Client: The target is a Cyanovirin-N domain-containing protein from Strophariaceae, possibly just one domain of it: MDLITCDDINEAPGSLLQPRQAASVCGATCTTHCFTPSGGGPDPNECHVIADALRFDSQNIAPVFQIGNGTSNIVSLTFSSCTSFFLNQASTPLNYCRTDFANVIDFVAPNCQATQNAHGGLCLADDGRWFIQVQHS

My starting minibinder is: MKEERKKEAREFIKRLEKLQKKLNSGNTKEALSEVADLAKEIIDFLREEYGLPIYNSPITYILEGKGDKKVQFALGVIINFKVHLEKYLKQ

Consultant: All the structures here are computed, and each effect comes from comparing predicted interfaces rather than from measurement.

Client: The first mutant changes the binder's L to M at position 52, Y to F at 55 and 61, and I to F at 79. On the target, L52 grazes D127 and G128, Y55 rests on S91, Y61 on I74, and I79 on F35 and L122. Would you call the result a stronger or weaker binder?

Consultant: Much weaker, by prediction. No reliable pose emerges, so no single substitution can be blamed. The starting design remains the parent.

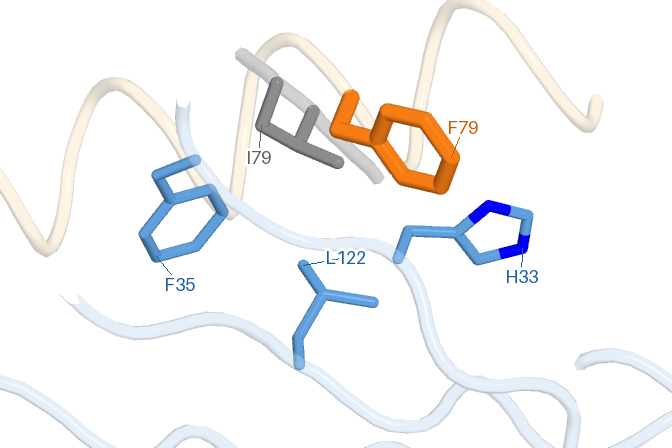
I to F at 79 near target H33, F35 and L122, with the old side chain gray, the new one orange and target residues blue. Each close-up shows one of several predicted models, with close polar atoms joined by dashes; the text goes by what most predictions agree on, which may be fewer bonds.

Client: Tell me what L to F at 52, Y to I at 61, G to S at 76 and V to M at 83 do to affinity. Besides the contacts at 52 and 61, G76 brushes target F35, L122 and Q133, and V83 sits against H33 and L124.

Consultant: They lower predicted affinity sharply, again without a dependable pose. Three side chains grow, so crowding is possible, though unproven.

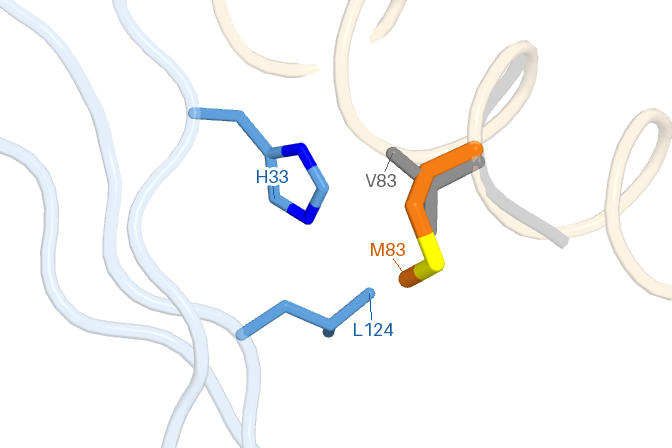
V to M at 83, overlaid on the earlier pose, with target H33 and L124.

Client: Binder K87 just reaches target D126. Is K to Y at position 87 likely to strengthen binding?

Consultant: No, it probably weakens it, and the modelled pose is uncertain. Losing a positive charge near the aspartate may be the cost.

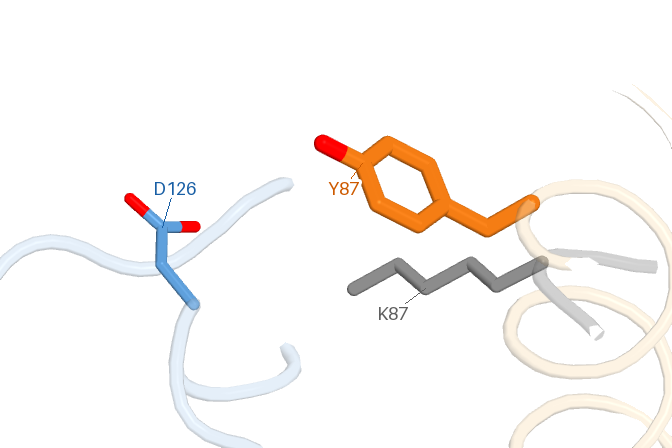
K to Y at 87 beside target D126.

Client: Binder D68 has no lasting contact with the target. How does D to E at position 68 look for binding?

Consultant: Promising: predicted binding improves, and this mutant becomes the parent. E68 keeps the charge with more reach, but it has no lasting contact either, so contacts don't explain the gain.

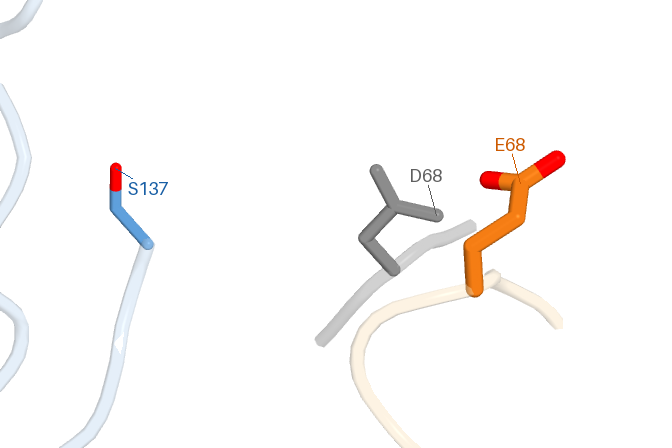
D to E at 68 with target S137.

Client: Take N to E at 24 with N to Q at 56. N24 skims target T36, and N56 now leans on Q89. Can this mutant out-bind the parent?

Consultant: Yes, by a wide predicted margin, and both substitutions carry forward. E24 hydrogen-bonds to target T36 and lies against it, while Q56 loses steady contact. Binder P53 also settles on target A90 and S91, and binder Q72 on F35. Glutamate's reach plausibly helps, but the credit belongs to the pair.

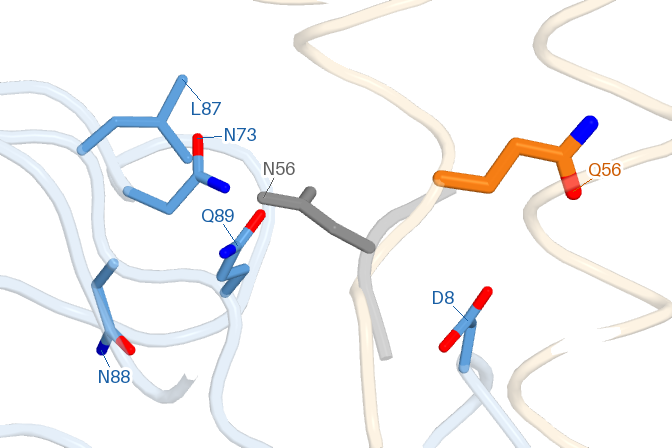
N to Q at 56 with target N73, L87, N88 and Q89.

Client: Binder Q72 lies against target F35 and Q135, bonds through its backbone to Q133, and hydrogen-bonds to the backbone of H136. What's the verdict on Q to E at position 72?

Consultant: Unfavourable, with weaker predicted binding. E72 keeps Q133 and Q135 but loses F35 and the H136 bond. Glutamate cannot donate a hydrogen bond as glutamine does, which may matter in this pose.

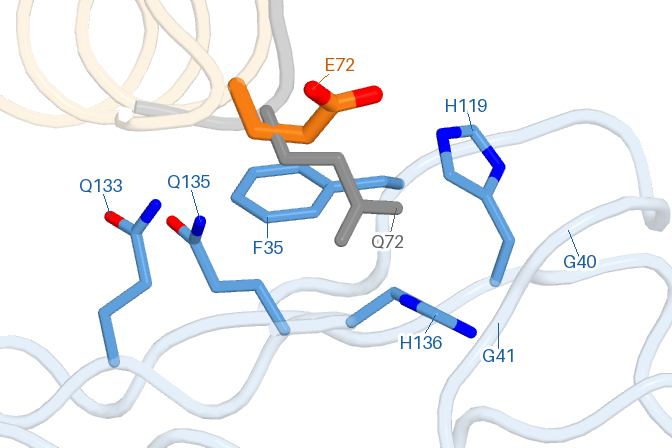
Q to E at 72 with target F35, Q133, Q135 and H136.

Client: Suppose L to V at 23, P to A at 53, Y to N at 55 and K to R at 69. L23 grazes target S38, P53 rests on A90 and S91, Y55 brushes N69, Q89 and A90, and K69 leans on S137. Stronger or weaker?

Consultant: Far weaker in the prediction. N55 hydrogen-bonds to target N73 and the N88 backbone, and R69 bonds through its backbone to Q135, but A53 and V23 make only glancing contact. The new bonds may not repay the lost ring surfaces.

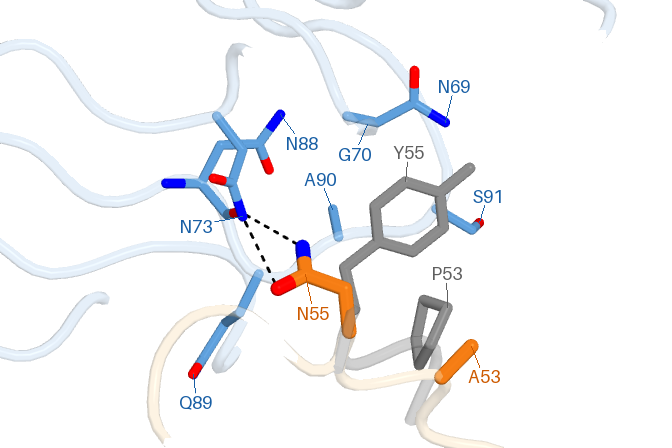
Y to N at 55 and P to A at 53 with target N73, N88, A90 and S91.

Client: Tell me what P to G at 53, K to A at 69, Q to E at 72 and F to Y at 73 do to affinity. The first three start with the contacts just described. F73 sits on target F85 and L87 and bonds through its backbone to Q135.

Consultant: They raise predicted affinity greatly, giving a new parent with a shifted pose. G53 bonds backbone to backbone with target Q89, while binder I54 gains G70 and N73, and Y55 gains F131. E72 contacts target F35, H119, Q135 and H136, with hydrogen bonds to Q133 and H136. Y73 rests on F85 and Q135, and A69 hardly engages. Glycine's flexibility may let the loop reseat, though nothing isolates that. Since E72 alone was a setback, its effect seems to depend on its companions.

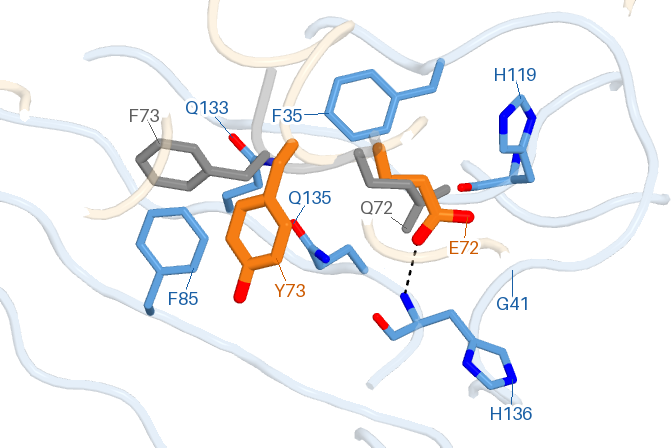
Q to E at 72 and F to Y at 73 with target F35, F85, H119, Q135 and H136.

Client: Binder P58 nestles against target F85 and L87, and K66 has no steady partner. Is P to Q at 58 with K to S at 66 likely to strengthen binding?

Consultant: No, it probably weakens it greatly. Q58 keeps only L87, S66 stays out of contact, and binder residues 52 to 54 lose contacts with target Q89 and G70. A polar amide may suit that hydrophobic patch poorly.

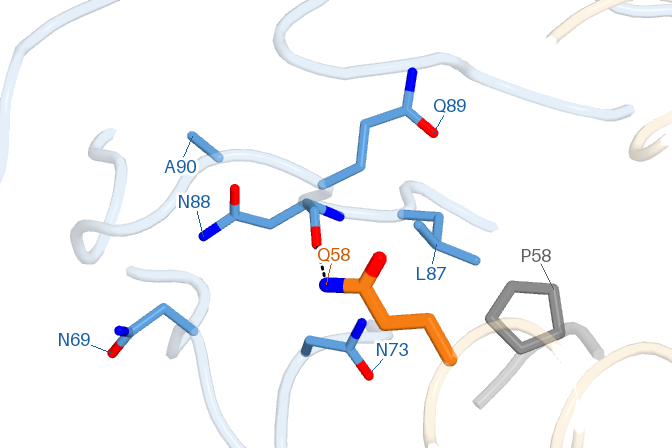
P to Q at 58, in superposed poses, with target L87, N88 and Q89.

Client: How do D to K at 44, Y to N at 55, E to Q at 68 and H to I at 84 look? D44 has no stable contact, and Y55 lies on target Q89 and F131. E68 now meets G40 and H136 and bonds to the G41 backbone. H84 bonds to Q89 and touches G128.

Consultant: Poor; predicted binding deteriorates badly. N55 bonds to target G70 and N73 instead, Q68 holds only G40, I84 cannot make the Q89 bond, and K44 stays clear. With several contacts disturbed, the blame can't be divided.

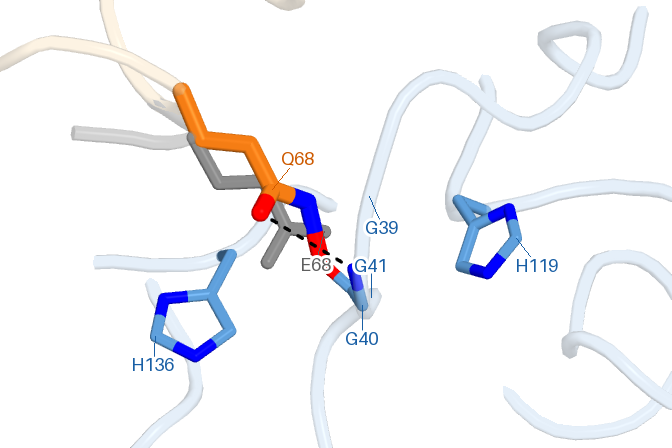
E to Q at 68 with target G40, G41 and H136.

Client: Can a mutant with E to R at 24 and V to E at 71 out-bind the parent? E24 bonds to target T36 and lies against T36 and P37, while V71 grazes H119.

Consultant: No, it is predicted to fall far short. R24 only brushes its partners, E71 has none, and the pose shifts, costing the binder's loop contacts with target Q89 and G70. Reversing the charge and shape at 24 may contribute.

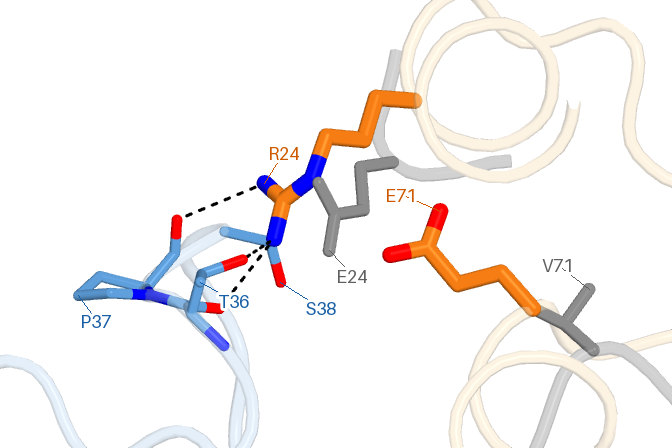
E to R at 24 and V to E at 71, in superposed poses, with target T36, P37 and S38.

Client: What's the verdict on E to L at 68, E to F at 72, Y to R at 73 and V to L at 83? E68 holds target G40, G41 and H136, E72 spans F35, H119 and Q133 to H136, Y73 covers F85 and Q135, and V83 touches L124.

Consultant: Unfavourable, with much weaker modelled binding and a shifted pose. L68 disengages, F72 loses target H119 and H136, and R73 leaves F85, although L83 adds H33. Removing two carboxylates and an aromatic ring probably undoes both polar and hydrophobic pairing.

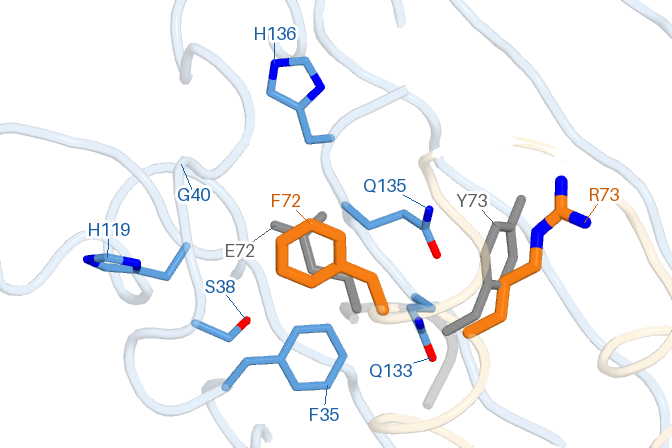
E to F at 72 and Y to R at 73 with target F35, H119, Q135 and H136.

Client: Consider K to S at 2, Q to N at 56, P to L at 58 and H to I at 84. K2 and Q56 lack steady partners, P58 meets target F85 and L87, and H84 meets Q89 and G128. Stronger or weaker?

Consultant: Weaker, as modelled. L58 keeps both partners and adds target F131, N56 makes light contact, and S2 none. But I84 loses the Q89 bond, and binder L52 and I54 lose contacts too. Leucine seems to suit the hydrophobic patch, though its own effect is unknown.

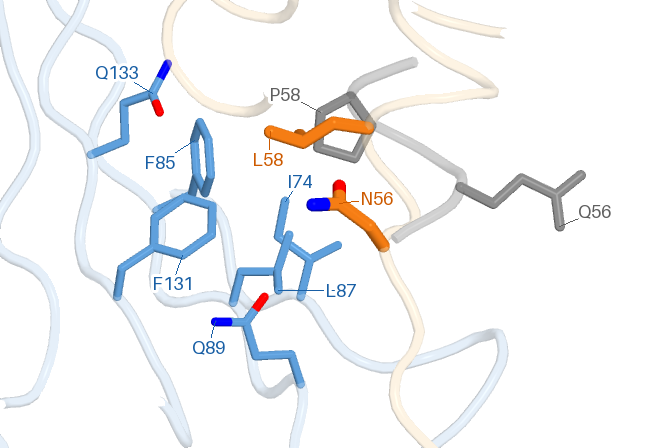
P to L at 58 and Q to N at 56 with target F85, L87, Q89 and F131.

Client: Binder I54 touches target G70 and bonds through its backbone to N73. Tell me what I to M at position 54 does to affinity.

Consultant: It lowers predicted affinity steeply. M54 lies on target Q89 instead, and binder Y55 loses F131, P58 loses F85, and E68 loses its G41 bond. Isoleucine's branched shape may hold the loop where flexible methionine cannot.

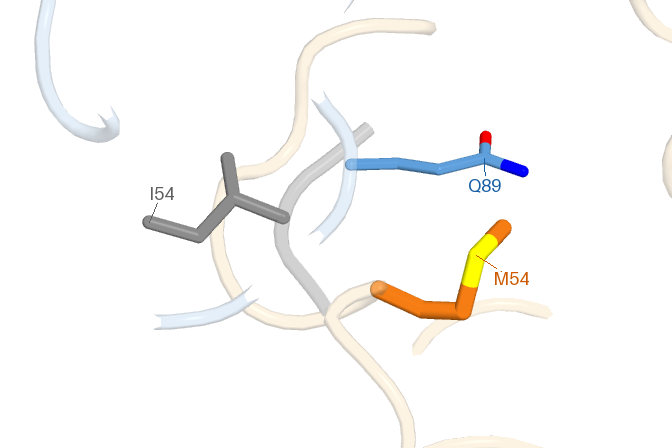
I to M at 54, in superposed poses, with target Q89.

Client: Is E to W at position 68 likely to strengthen binding? The glutamate contacts target G40, G41 and H136.

Consultant: No, it probably weakens it severely. W68 merely skims target H119, and binder E24 and I54 lose contacts as well. A bulky ring apparently cannot replace a slim carboxylate bonding to the backbone of a glycine-rich loop.

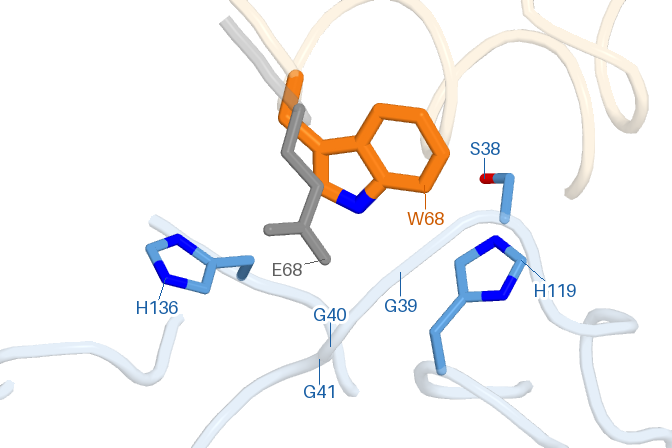
E to W at 68 with target G40, G41, H119 and H136.

Client: How does P to Q at position 58 look alone, given the proline's seat on target F85 and L87?

Consultant: Poor; predicted binding drops a long way. Q58 only brushes target I74, and binder I54 and Y55 lose contacts. So this substitution hurts without any change at 66, presumably by removing compact hydrophobic surface.

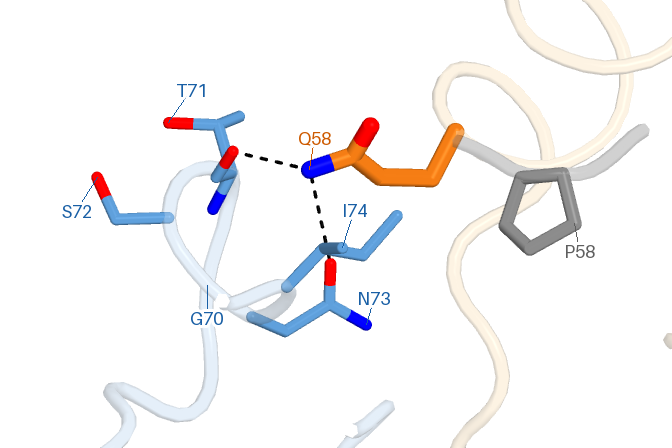
P to Q at 58, in superposed poses, with target G70, N73 and I74.

Client: Can Y to N at 55 with S to T at 57 out-bind the parent? Y55 rests on target Q89 and F131, and S57 grazes I74.

Consultant: No, it falls far short in the prediction. Both new residues touch the target only lightly, and binder residues 52 to 54 lose contacts with Q89 and G70. The missing ring is a plausible cause, though T57 could contribute.

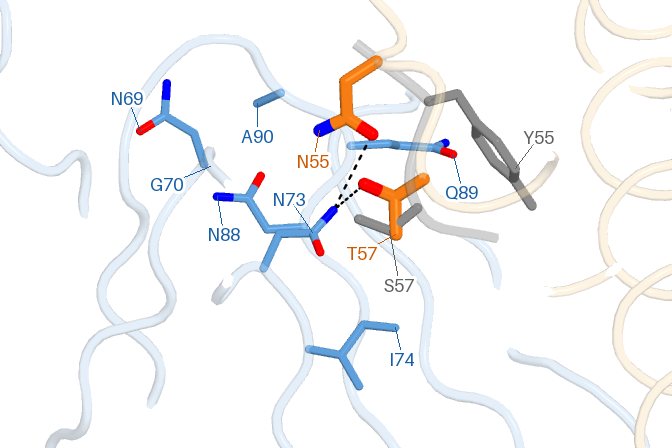
Y to N at 55 and S to T at 57, in superposed poses, with target N69, N73, I74 and Q89.

Client: What's the verdict on Y to N at position 55 by itself, starting from those same contacts with target Q89 and F131?

Consultant: Unfavourable, with far weaker predicted binding. N55 bonds to target N73 and the N88 backbone, yet the neighbouring loop contacts vanish again. Every mutant carrying N55 fares badly, suggesting that the ring's packing is worth more than those hydrogen bonds.

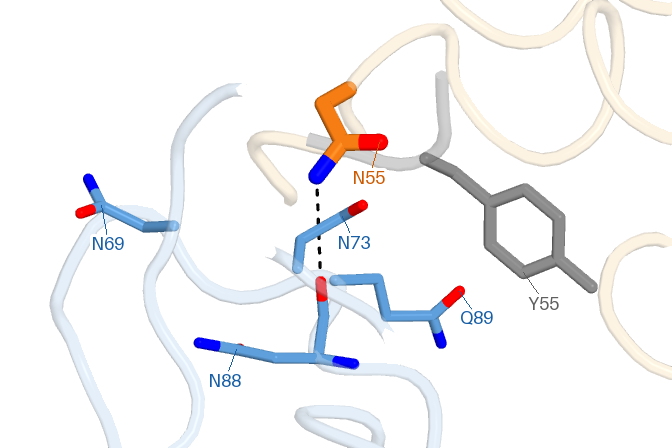
Y to N at 55, in superposed poses, with target N73, N88 and Q89.

Client: Which design comes out best overall?

Consultant: The current parent, carrying E24, G53, Q56, E68, A69, E72 and Y73. It is predicted to bind far better than the start, with a confidently modelled interface: MKEERKKEAREFIKRLEKLQKKLESGNTKEALSEVADLAKEIIDFLREEYGLGIYQSPITYILEGKGEAKVEYALGVIINFKVHLEKYLKQ

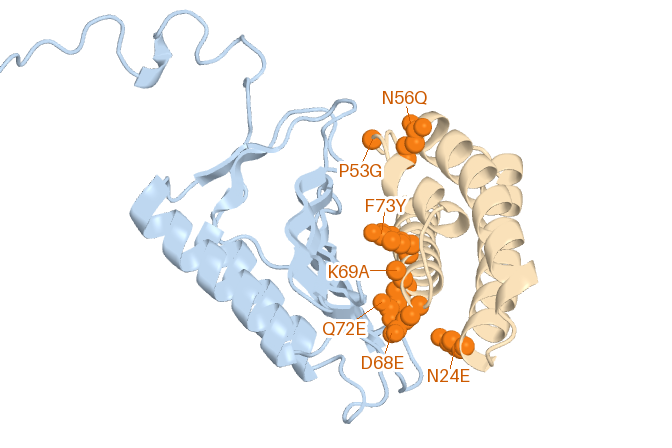
The final complex, with the target pale blue, the binder pale orange and side chains that differ from the start as orange spheres.

Client: What does this target want from a binder?

Consultant: The predictions favor a hydrophobic centre on the binder's fourth helix: Y73 on target F85, L75 and I79 on F35, with I79 also reaching H33 and L122, and V83 on L124. Compact P58 covers target F85 and L87 alongside.

Around that centre they favor polar side chains: E24 at target T36, E68 at G41 and H136, E72 at H119 and H136, N80 and H84 at Q89, and K87 at the D126 backbone. E72 succeeds only in combination, and several of these positions are never tested alone.

The binder's loop appears especially sensitive, with G53 bonding to target Q89, branched I54 at G70 and N73, and aromatic Y55 on Q89 and F131. The predictions argue against methionine at 54, asparagine at 55, glutamine at 58, tryptophan at 68 and, on the starting design, tyrosine at 87. They also warn against gaining a hydrogen bond at the price of that loop's packing.